Substitutions in a minibinder against a GNAT family acetyltransferase

Target, an acetyltransferase (GNAT) family protein from Eubacteriales, or possibly one domain of it: MKIEYRKAETEDAEMLVNIYNASFYSDYRRFGACPGYGKTIEMMEASIRDNPKYIILCDNKPVGCVSCKMQEMRVYEITCLCIVPEYQGKGIGTQAVRFVKTLYEDWEKITLVTPVDKKENVKFYTEKCGFRIVSTETDGNVELARFVLEKQISTAE

Starting binder, 77 residues: MKLSPEIIEALDEVDSIMAILATAQNSDVSDEEALKNYLELLKKLMKKRGIDPDEIDEAVIEEIKKRLEKRRKRLQR

In silico complex, binder last:
């Protein structure tokens, strides 16, 4: 199984809409809407411009997406990590986080937010990816956890 | 209050659903996209509760925008 990454261009918008629809369908069914499900091509083109995206390829097949943006100097936020259902549970998400570390050489922190009640996501980011929870905040009736991955720094200052 | 209690309760529920969905898997959304998704959820919820969707007036839209701005600031950290 060979995993590769390709930076998305606006011409890739329809492919990414298909990846997002497949990845977010279960949330759409559960809640009746999901921001990642049902994007128009125009919405995805704008998202590609505003949130740099990398298509995840497994044996040359597009199976997912990771998007990141700078939150502040040397701090990068993962704004989307999604993998189509057939390819989930194969370590692809963990490798995508590793890829993000190589993408921004100046990184000191990689951050993300997810609800504490999404236990599979919490377990994935803490146990598989090495993130730690640094704070929680309430948004509506939902408790959101902020996760941080810090670059390892030598013992010398 | 200018907004009815039924509208406020619907907005609060949509806020909670949007918070569940606004994660590392759905944080690459523009302000325009966020408003569209909020309105879709609000209309579906209002329909289930028997509230006329024509009650979504300019005051409701401005309250939605205010709530979305507060959410965006939380997620920027």
């Amino acid at each position: 199984m060979k995993i590769e990454y390709r930076k998305a261009e606006t011409e890739d918008a329809e492919m990414l809409v298909n990846i997002y629809n497949a990845s977010f369908y279960s949330d759409y069914r559960r809640f009746g809407a999901c921001p990642g499900y049902g994007k128009t091509i125009e919405m995805m083109e704008a998202s590609i411009r505003d949130n740099p995206k990398y298509i995840i390829l497994c044996d040359n097949k597009p199976v997912g997406c990771v998007s990141c943006k700078m939150q502040e100097m040397r701090v990068y936020e993962i704004t989307c990590l999604c993998i189509v259902p057939e390819y989930q549970g194969k370590g692809i998400g963990t490798q995508a986080v590793r890829f993000v570390k190589t993408l921004y050489e100046d990184w000191e922190k990689i951050t993300l937010v997810t609800p504490v009640d999404k236990k599979e996501n919490v377990k994935f980011y803490t146990e598989k990816c090495g993130f730690r929870i640094v704070s929680t905040e309430t948004d509506g009736n939902v408790e959101l956890a902020r996760f941080v991955l810090e670059k390892q720094i030598s013992t010398a200052e | 209050m200018k907004l009815s209690p039924e509208i406020i309760e619907a907005l609060d529920e949509v806020d909670s659903i949007m918070a569940i969905l606004a994660t590392a898997q759905n944080s690459d959304v523009s302000d325009e996209e966020a408003l569209k998704n909020y309105l879709e959820l609000l209309k579906k919820l209002m329909k289930k509760r028997g509230i006329d969707p024509d009650e979504i007036d300019e005051a409701v839209i401005e309250e939605i925008k205010k709530r979305l701005e507060k959410r965006r600031k939380r997620l920027q950290r």

The site spanned helices, strands and loops of the target. The binder's first helix lay against target Phe31, Asp139 and Val142, and the loop that followed made backbone hydrogen bonds with target strand residues Thr79, Cys80, Leu81 and Val113. The second helix ran along the target loop from Gly32 to Pro35 and reached Lys39 and Met43, while the third approached target Asp139 and Arg146.

All structures and binding effects described here were computed rather than measured. Each step altered the best design so far and was judged against it, and every substitution refers to a binder residue.

1. With p.Asn37Leu and p.Arg74Thr in place, the binder was predicted to bind about as well as before. In the second helix, Leu37 reached target Ala33 and Cys34 in addition to Pro35. In the third, Thr74 rested on target Glu137, giving up the arginine's salt bridge to Asp139 and backbone hydrogen bond to Arg146. A gain may have offset a loss, but the two were not separated, and neither substitution was kept.

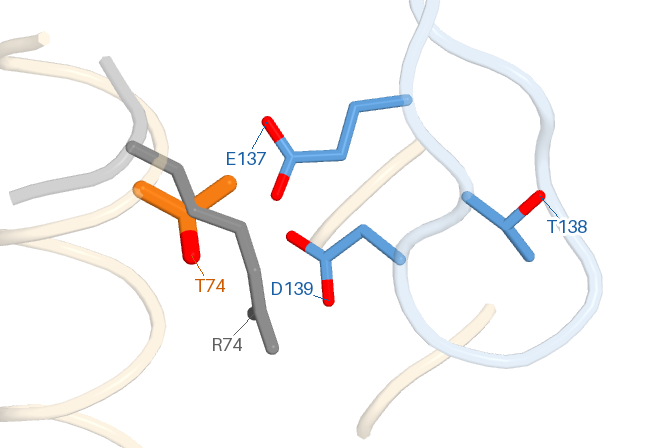
The p.Arg74Thr substitution near target Glu137 and Asp139, with the old side chain gray, the new one orange and target residues blue. Here and below, any dashes link polar atoms that lie close in one sampled model; the text goes by what most predictions agree on, which may be fewer bonds.

2. The p.Leu41Tyr variant was predicted to associate less readily than the starting design. Leu41, in the second helix, had packed against target Ala33. The larger, more polar tyrosine may have fitted poorly beside that loop, although no reliable model of the complex emerged to show it. Leucine stayed.

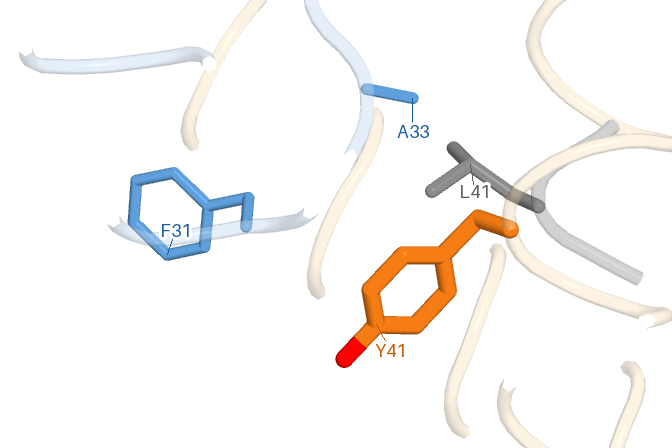
The p.Leu41Tyr substitution beside target Phe31 and Ala33.

3. All told, the p.Glu33Arg variant was expected to bind far more weakly. Glu33, also in the second helix, had formed a salt bridge with target Lys39 and lain against Met43. The variant could not be placed with confidence, but charge reversal plausibly turned attraction to the lysine into repulsion. It was discarded.

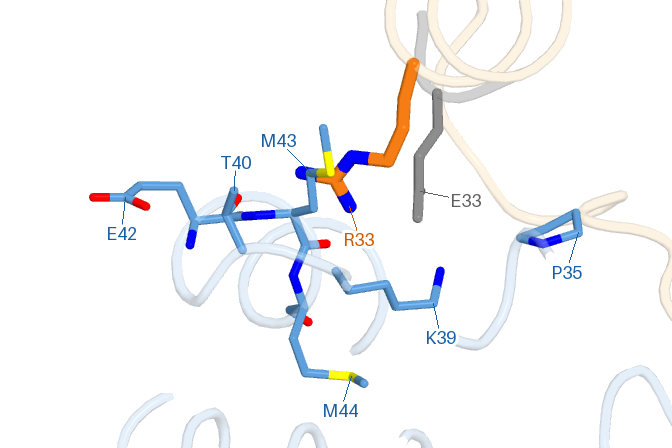
The p.Glu33Arg variant laid onto the earlier design's pose, near target Lys39 and Met43.

4. When the binder underwent p.Leu41Ile, its complex was predicted to form about as readily. Isoleucine preserved the packing on target Ala33, suggesting that this position tolerated a change of branching more easily than the ring of tyrosine. The starting design remained the best design so far.

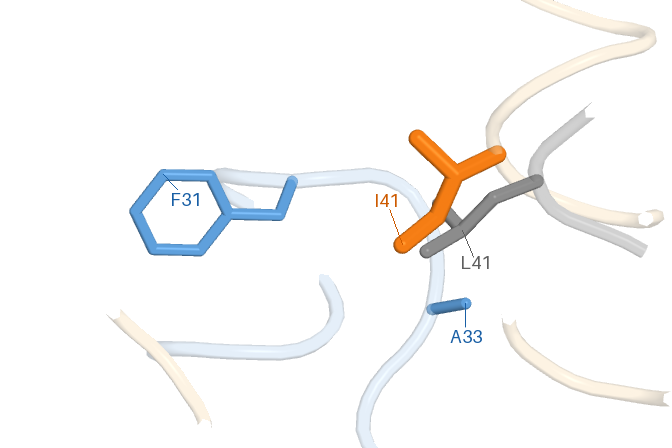
The p.Leu41Ile substitution beside target Phe31 and Ala33.

5. For p.Glu33Asp, p.Arg74Gly and p.Gln76Asp together, predicted affinity fell steeply. Binder Glu33 and Arg74 had formed salt bridges with target Lys39 and Asp139, respectively, and binder Gln76 a backbone hydrogen bond with target Gln71. The new arrangement was uncertain. A shorter acid might have missed the lysine, and glycine might have loosened the third helix, but no single cause could be assigned. All three were dropped.

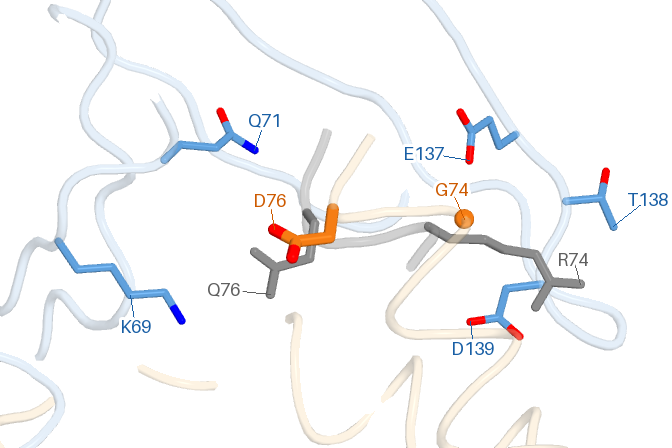
The p.Arg74Gly and p.Gln76Asp substitutions laid onto the earlier design's pose, near target Gln71, Glu137 and Asp139.

6. The pair p.Leu21Met and p.Arg74Lys pushed predicted binding downward. Leu21, in the first helix, had nestled among target Asp27, Phe31, Cys34 and Pro35, while binder Arg74 paired with target Asp139. Both replacements conserved general chemistry but changed shape. Without a dependable pose, the loss could not be traced to either, and neither was retained.

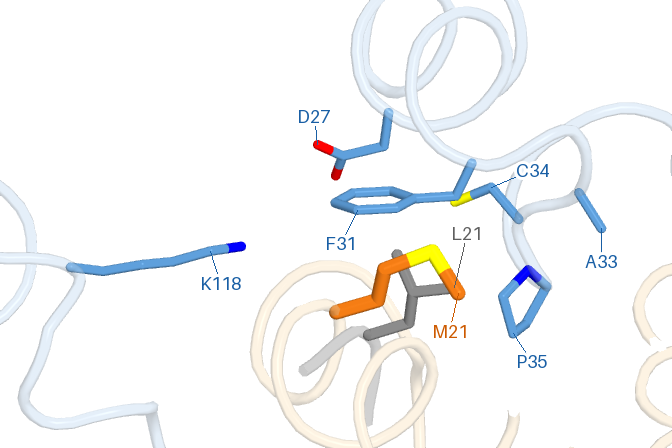
The p.Leu21Met substitution among target Asp27, Phe31, Cys34 and Pro35.

7. With p.Lys36Ile in place, the binder was predicted to bind better. Lys36, in the second helix, had packed against target Met43, whereas isoleucine only grazed it, and binder Arg74 lost its backbone hydrogen bond to target Arg146. These contacts did not explain the gain. The variant became the best design so far.

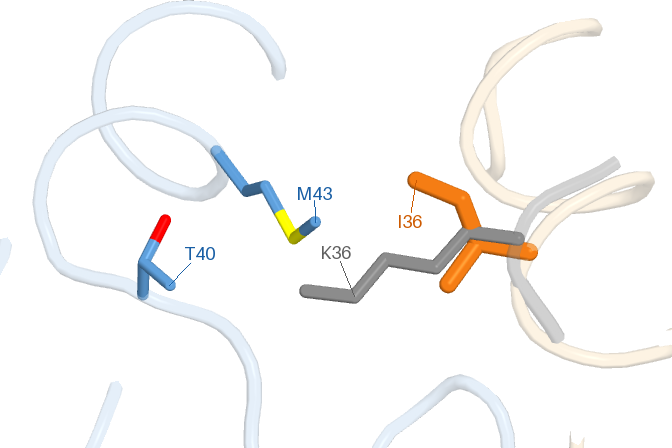
The p.Lys36Ile substitution near target Thr40 and Met43.

8. The variant carrying p.Leu21Val, p.Asn37Asp and p.Arg74Lys was predicted to associate less readily. The smaller Val21 kept target Phe31, Cys34 and Pro35 but lost Asp27. Binder Asp37 brought a charge to a largely nonpolar patch and scarcely reached target Pro35. Binder Lys74 exchanged the arginine's salt bridges, by then to both target Glu137 and Asp139, for a hydrogen bond to the Thr138 backbone. Any of these could have contributed, and the set was rejected.

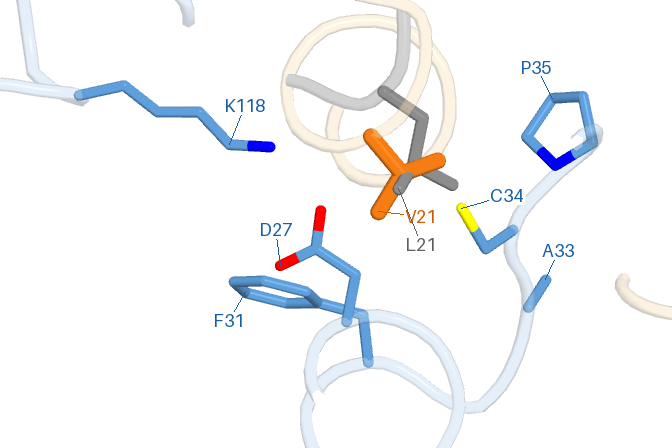
The p.Leu21Val substitution among target Asp27, Phe31, Cys34 and Pro35.

9. Overall, the p.Asn37Val variant was expected to bind more strongly. Asparagine had contacted only target Pro35, while valine also covered Ala33 and Cys34. Better nonpolar packing apparently outweighed the loss of hydrogen bonds from binder Lys44 and Arg77 to target Gly32 and Arg146. Leucine had reached the same residues in step 1, where the accompanying change at position 74 may have masked a benefit. Val37 was carried forward.

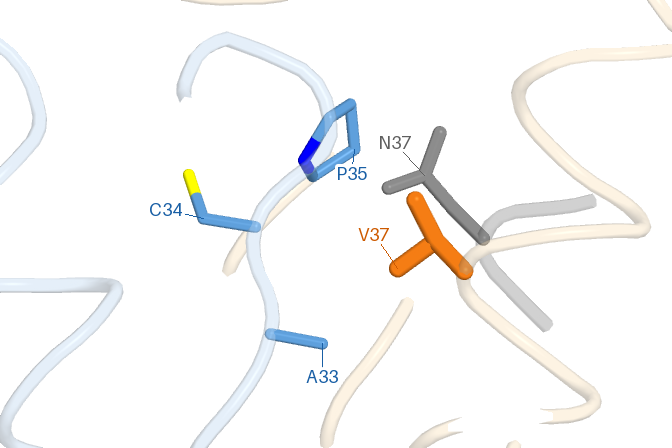
The p.Asn37Val substitution against target Ala33, Cys34 and Pro35.

10. After p.Glu33Gln, the complex was predicted to form less readily. Glutamine still lay against target Met43, but a neutral hydrogen bond replaced the salt bridge to Lys39. Because the two side chains are nearly the same size, the comparison pointed to the negative charge itself, consistent with the larger loss on reversing it in step 3. Glutamate stayed.

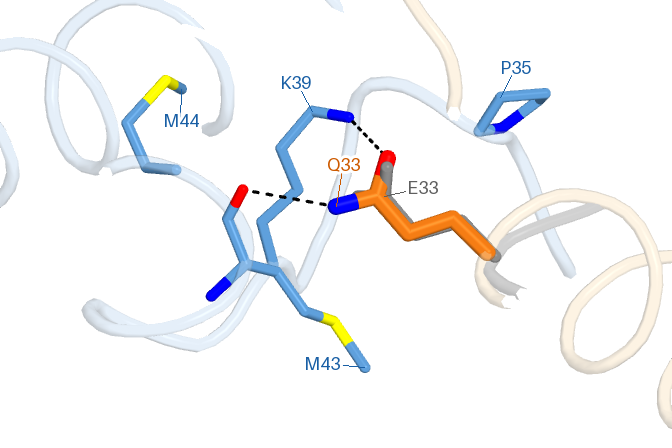
The p.Glu33Gln substitution near target Lys39 and Met43.

11. For p.Asn26Met, computed affinity went down. In the binder loop, Asn26 had packed against target Phe24 and Pro35 and hydrogen-bonded to the Gly36 backbone. Methionine retained only the Pro35 contact. The position seemed better suited to a compact amide than to a longer nonpolar chain, and asparagine was kept.

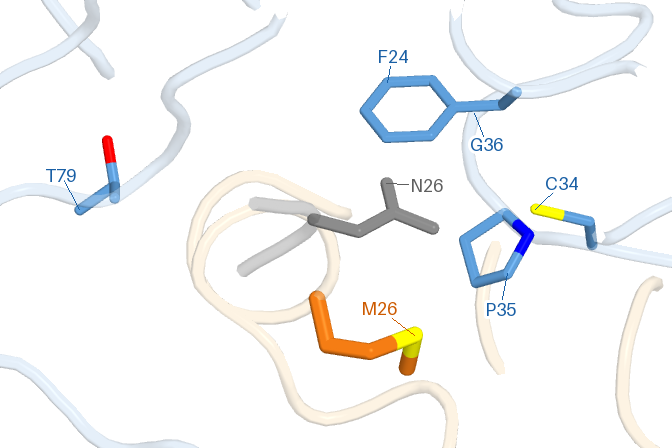
The p.Asn26Met substitution near target Phe24, Pro35 and Gly36.

12. Together, p.Ala24Gly, p.Lys44Ile and p.Ala59Glu pushed predicted binding upward. In the loop, Gly24 kept the backbone hydrogen bond to target Val113 but lost those to Cys80 and Leu81, along with packing on Leu112. Nearby, binder Asp28 gained contact with target Thr79, while binder Asn26 lost its bond to target Gly36. Binder Ile44 rested on target Gly32 as lysine had, and position 59 made no lasting contact before or after. Glycine may have let the loop resettle, but the contacts gave no clear explanation and no substitution was isolated. All three were carried forward.

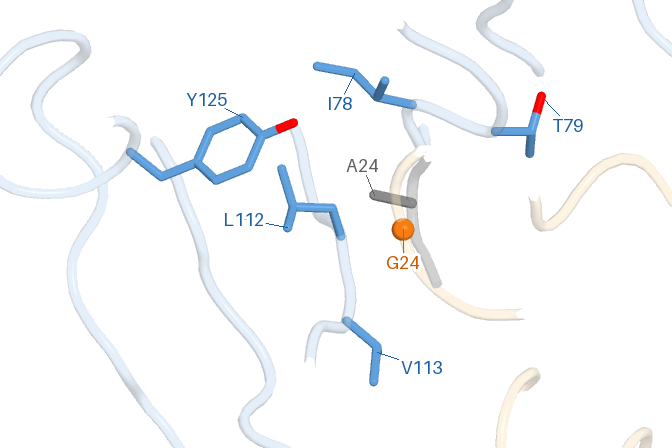
The p.Ala24Gly substitution near target Thr79, Leu112 and Val113.

13. With p.Ala22Thr and p.Gln25Pro in place, the binder was predicted to bind better. Thr22, at the end of the first helix, only brushed target Pro35, as alanine had. Binder Pro25 kept the backbone hydrogen bond with target Leu81 but no longer packed against it. Its neighbor Gly24 gained hydrogen bonds to target Thr114 and Lys118, and binder Asn26 met target Cys80. Proline may have steadied a favorable loop shape, though the gain belonged to the pair. Both were adopted.

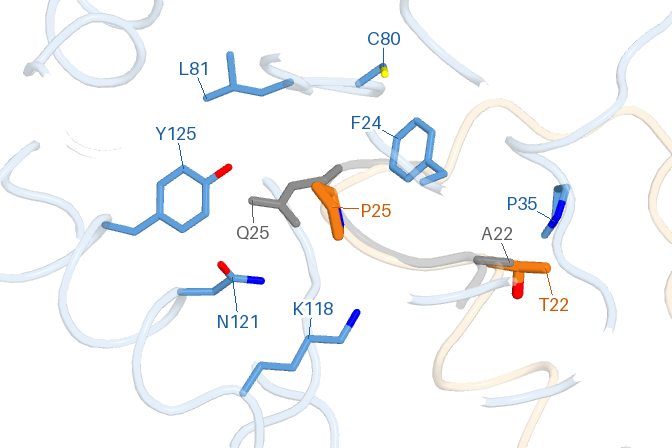
The p.Gln25Pro and p.Ala22Thr substitutions near target Pro35, Cys80, Leu81 and Lys118.

14. The p.Ile17Val variant was predicted to associate about as readily as the best design so far. Both side chains lay against target Phe31 from the first helix, so the extra carbon of isoleucine appeared to add little. The substitution was not kept.

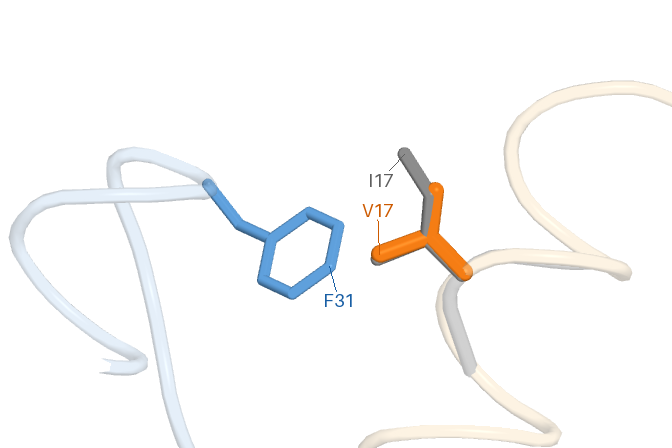
The p.Ile17Val substitution beside target Phe31.

15. On balance, the p.Arg71Phe variant was expected to bind much the same. In the third helix, a salt bridge to target Asp139 gave way to packing on Asp139 and Leu144, and the binder loop rearranged its hydrogen bonds. The new packing may have compensated, or the bridge may have mattered little. Arginine remained.

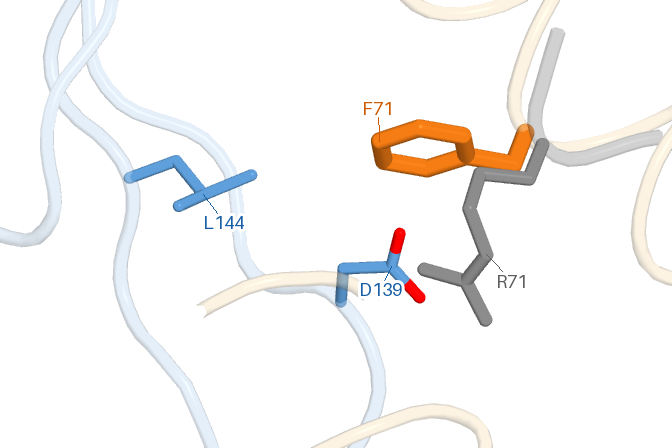
The p.Arg71Phe substitution near target Asp139 and Leu144.

16. When the binder underwent p.Ala19Asp, its complex was predicted to form less readily. Ala19, in the first helix, had sat against target Asp139 and Val142, whereas aspartate touched Val142 and Leu144. Binder Ser16 lost its hydrogen bond to the target Asn141 backbone, and binder Gly24 lost those to target Val113 and Thr114. Repulsion from target Asp139 was a plausible cause, which new packing by binder Pro25 did not offset. Alanine stayed.

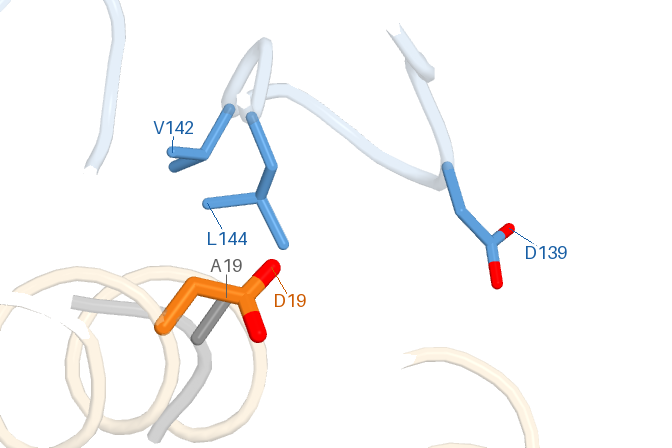
The p.Ala19Asp substitution near target Asp139, Val142 and Leu144.

17. For p.Arg71Tyr, predicted affinity stayed roughly level. Tyrosine gave up the salt bridge to target Asp139 and found no persistent contact of its own, while the loop's contacts shifted again. This suggested that the bridge from position 71 was dispensable. The best design so far was unchanged.

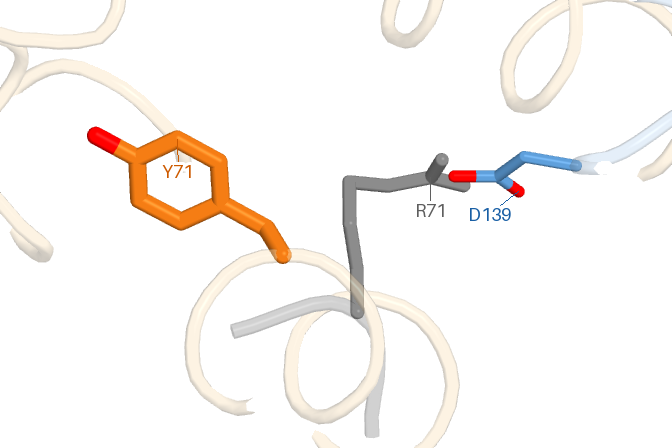
The p.Arg71Tyr substitution near target Asp139.

18. The substitution p.Arg71Lys left predicted binding about where it was. Lysine preserved the salt bridge to target Asp139 and packed against it too. Since charged and aromatic residues fared alike, the position appeared permissive. Lysine was not adopted.

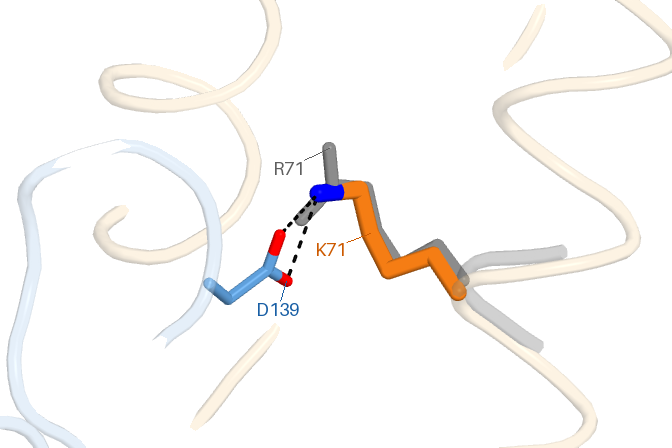
The p.Arg71Lys substitution near target Asp139.

19. With p.Ala19His and p.Ser27Gln in place, the binder was predicted to bind far worse. His19 kept alanine's contacts and added a hydrogen bond to target Asp139. In the loop, Gln27 kept the backbone pairing with target Thr79, but its side chain bonded to target Glu77 instead of the Thr79 backbone. Elsewhere, binder Ser16 lost its bond to the target Asn141 backbone, Ile20 its packing on target Val142, and Gly24 its bond to target Thr114. Either larger residue may have displaced its neighbors despite making a new bond. Neither was kept.

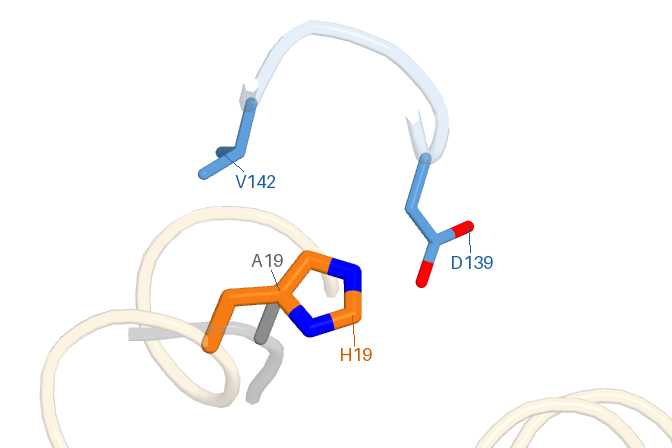
The p.Ala19His substitution near target Asp139 and Val142.

The best design overall came from step 13 and carried p.Ala22Thr, p.Ala24Gly, p.Gln25Pro, p.Lys36Ile, p.Asn37Val, p.Lys44Ile and p.Ala59Glu. It was predicted to bind far better than the start, with a confidently modelled interface.

Final binder: MKLSPEIIEALDEVDSIMAILTTGPNSDVSDEEALIVYLELLKILMKKRGIDPDEIDEEVIEEIKKRLEKRRKRLQR

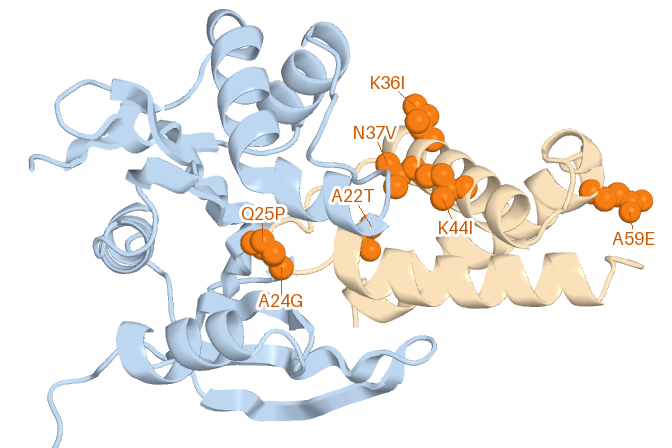
The whole final complex, with the target pale blue, the binder pale orange and the side chains that differ from the start as orange spheres.

The predictions favored a binder that covered target Phe31 and Ala33 to Pro35 with aliphatic side chains: isoleucine or valine at 17, leucine at 21, valine at 37, and leucine or isoleucine at 41. Beside that patch, they favored glutamate at 33, opposite target Lys39. Isoleucine at 36 also helped, for reasons the contacts left open.

Along the target's strands, they favored a loop whose backbone bonded to target Thr79, Leu81 and Val113, with Gly24, Pro25, Asn26 and Ser27 in the binder, although the glycine and proline were tested only alongside other changes. Near target Asp139, alanine suited position 19, while position 71 accepted varied chemistry. Arginine at 74 seemed worth keeping, but was never changed alone.

The predictions disfavored removing or reversing the charge at 33, and placing aspartate at 19, methionine at 26 or tyrosine at 41. They also went strongly against enlarging positions 19 and 27 together, where new hydrogen bonds came with the loss of established contacts.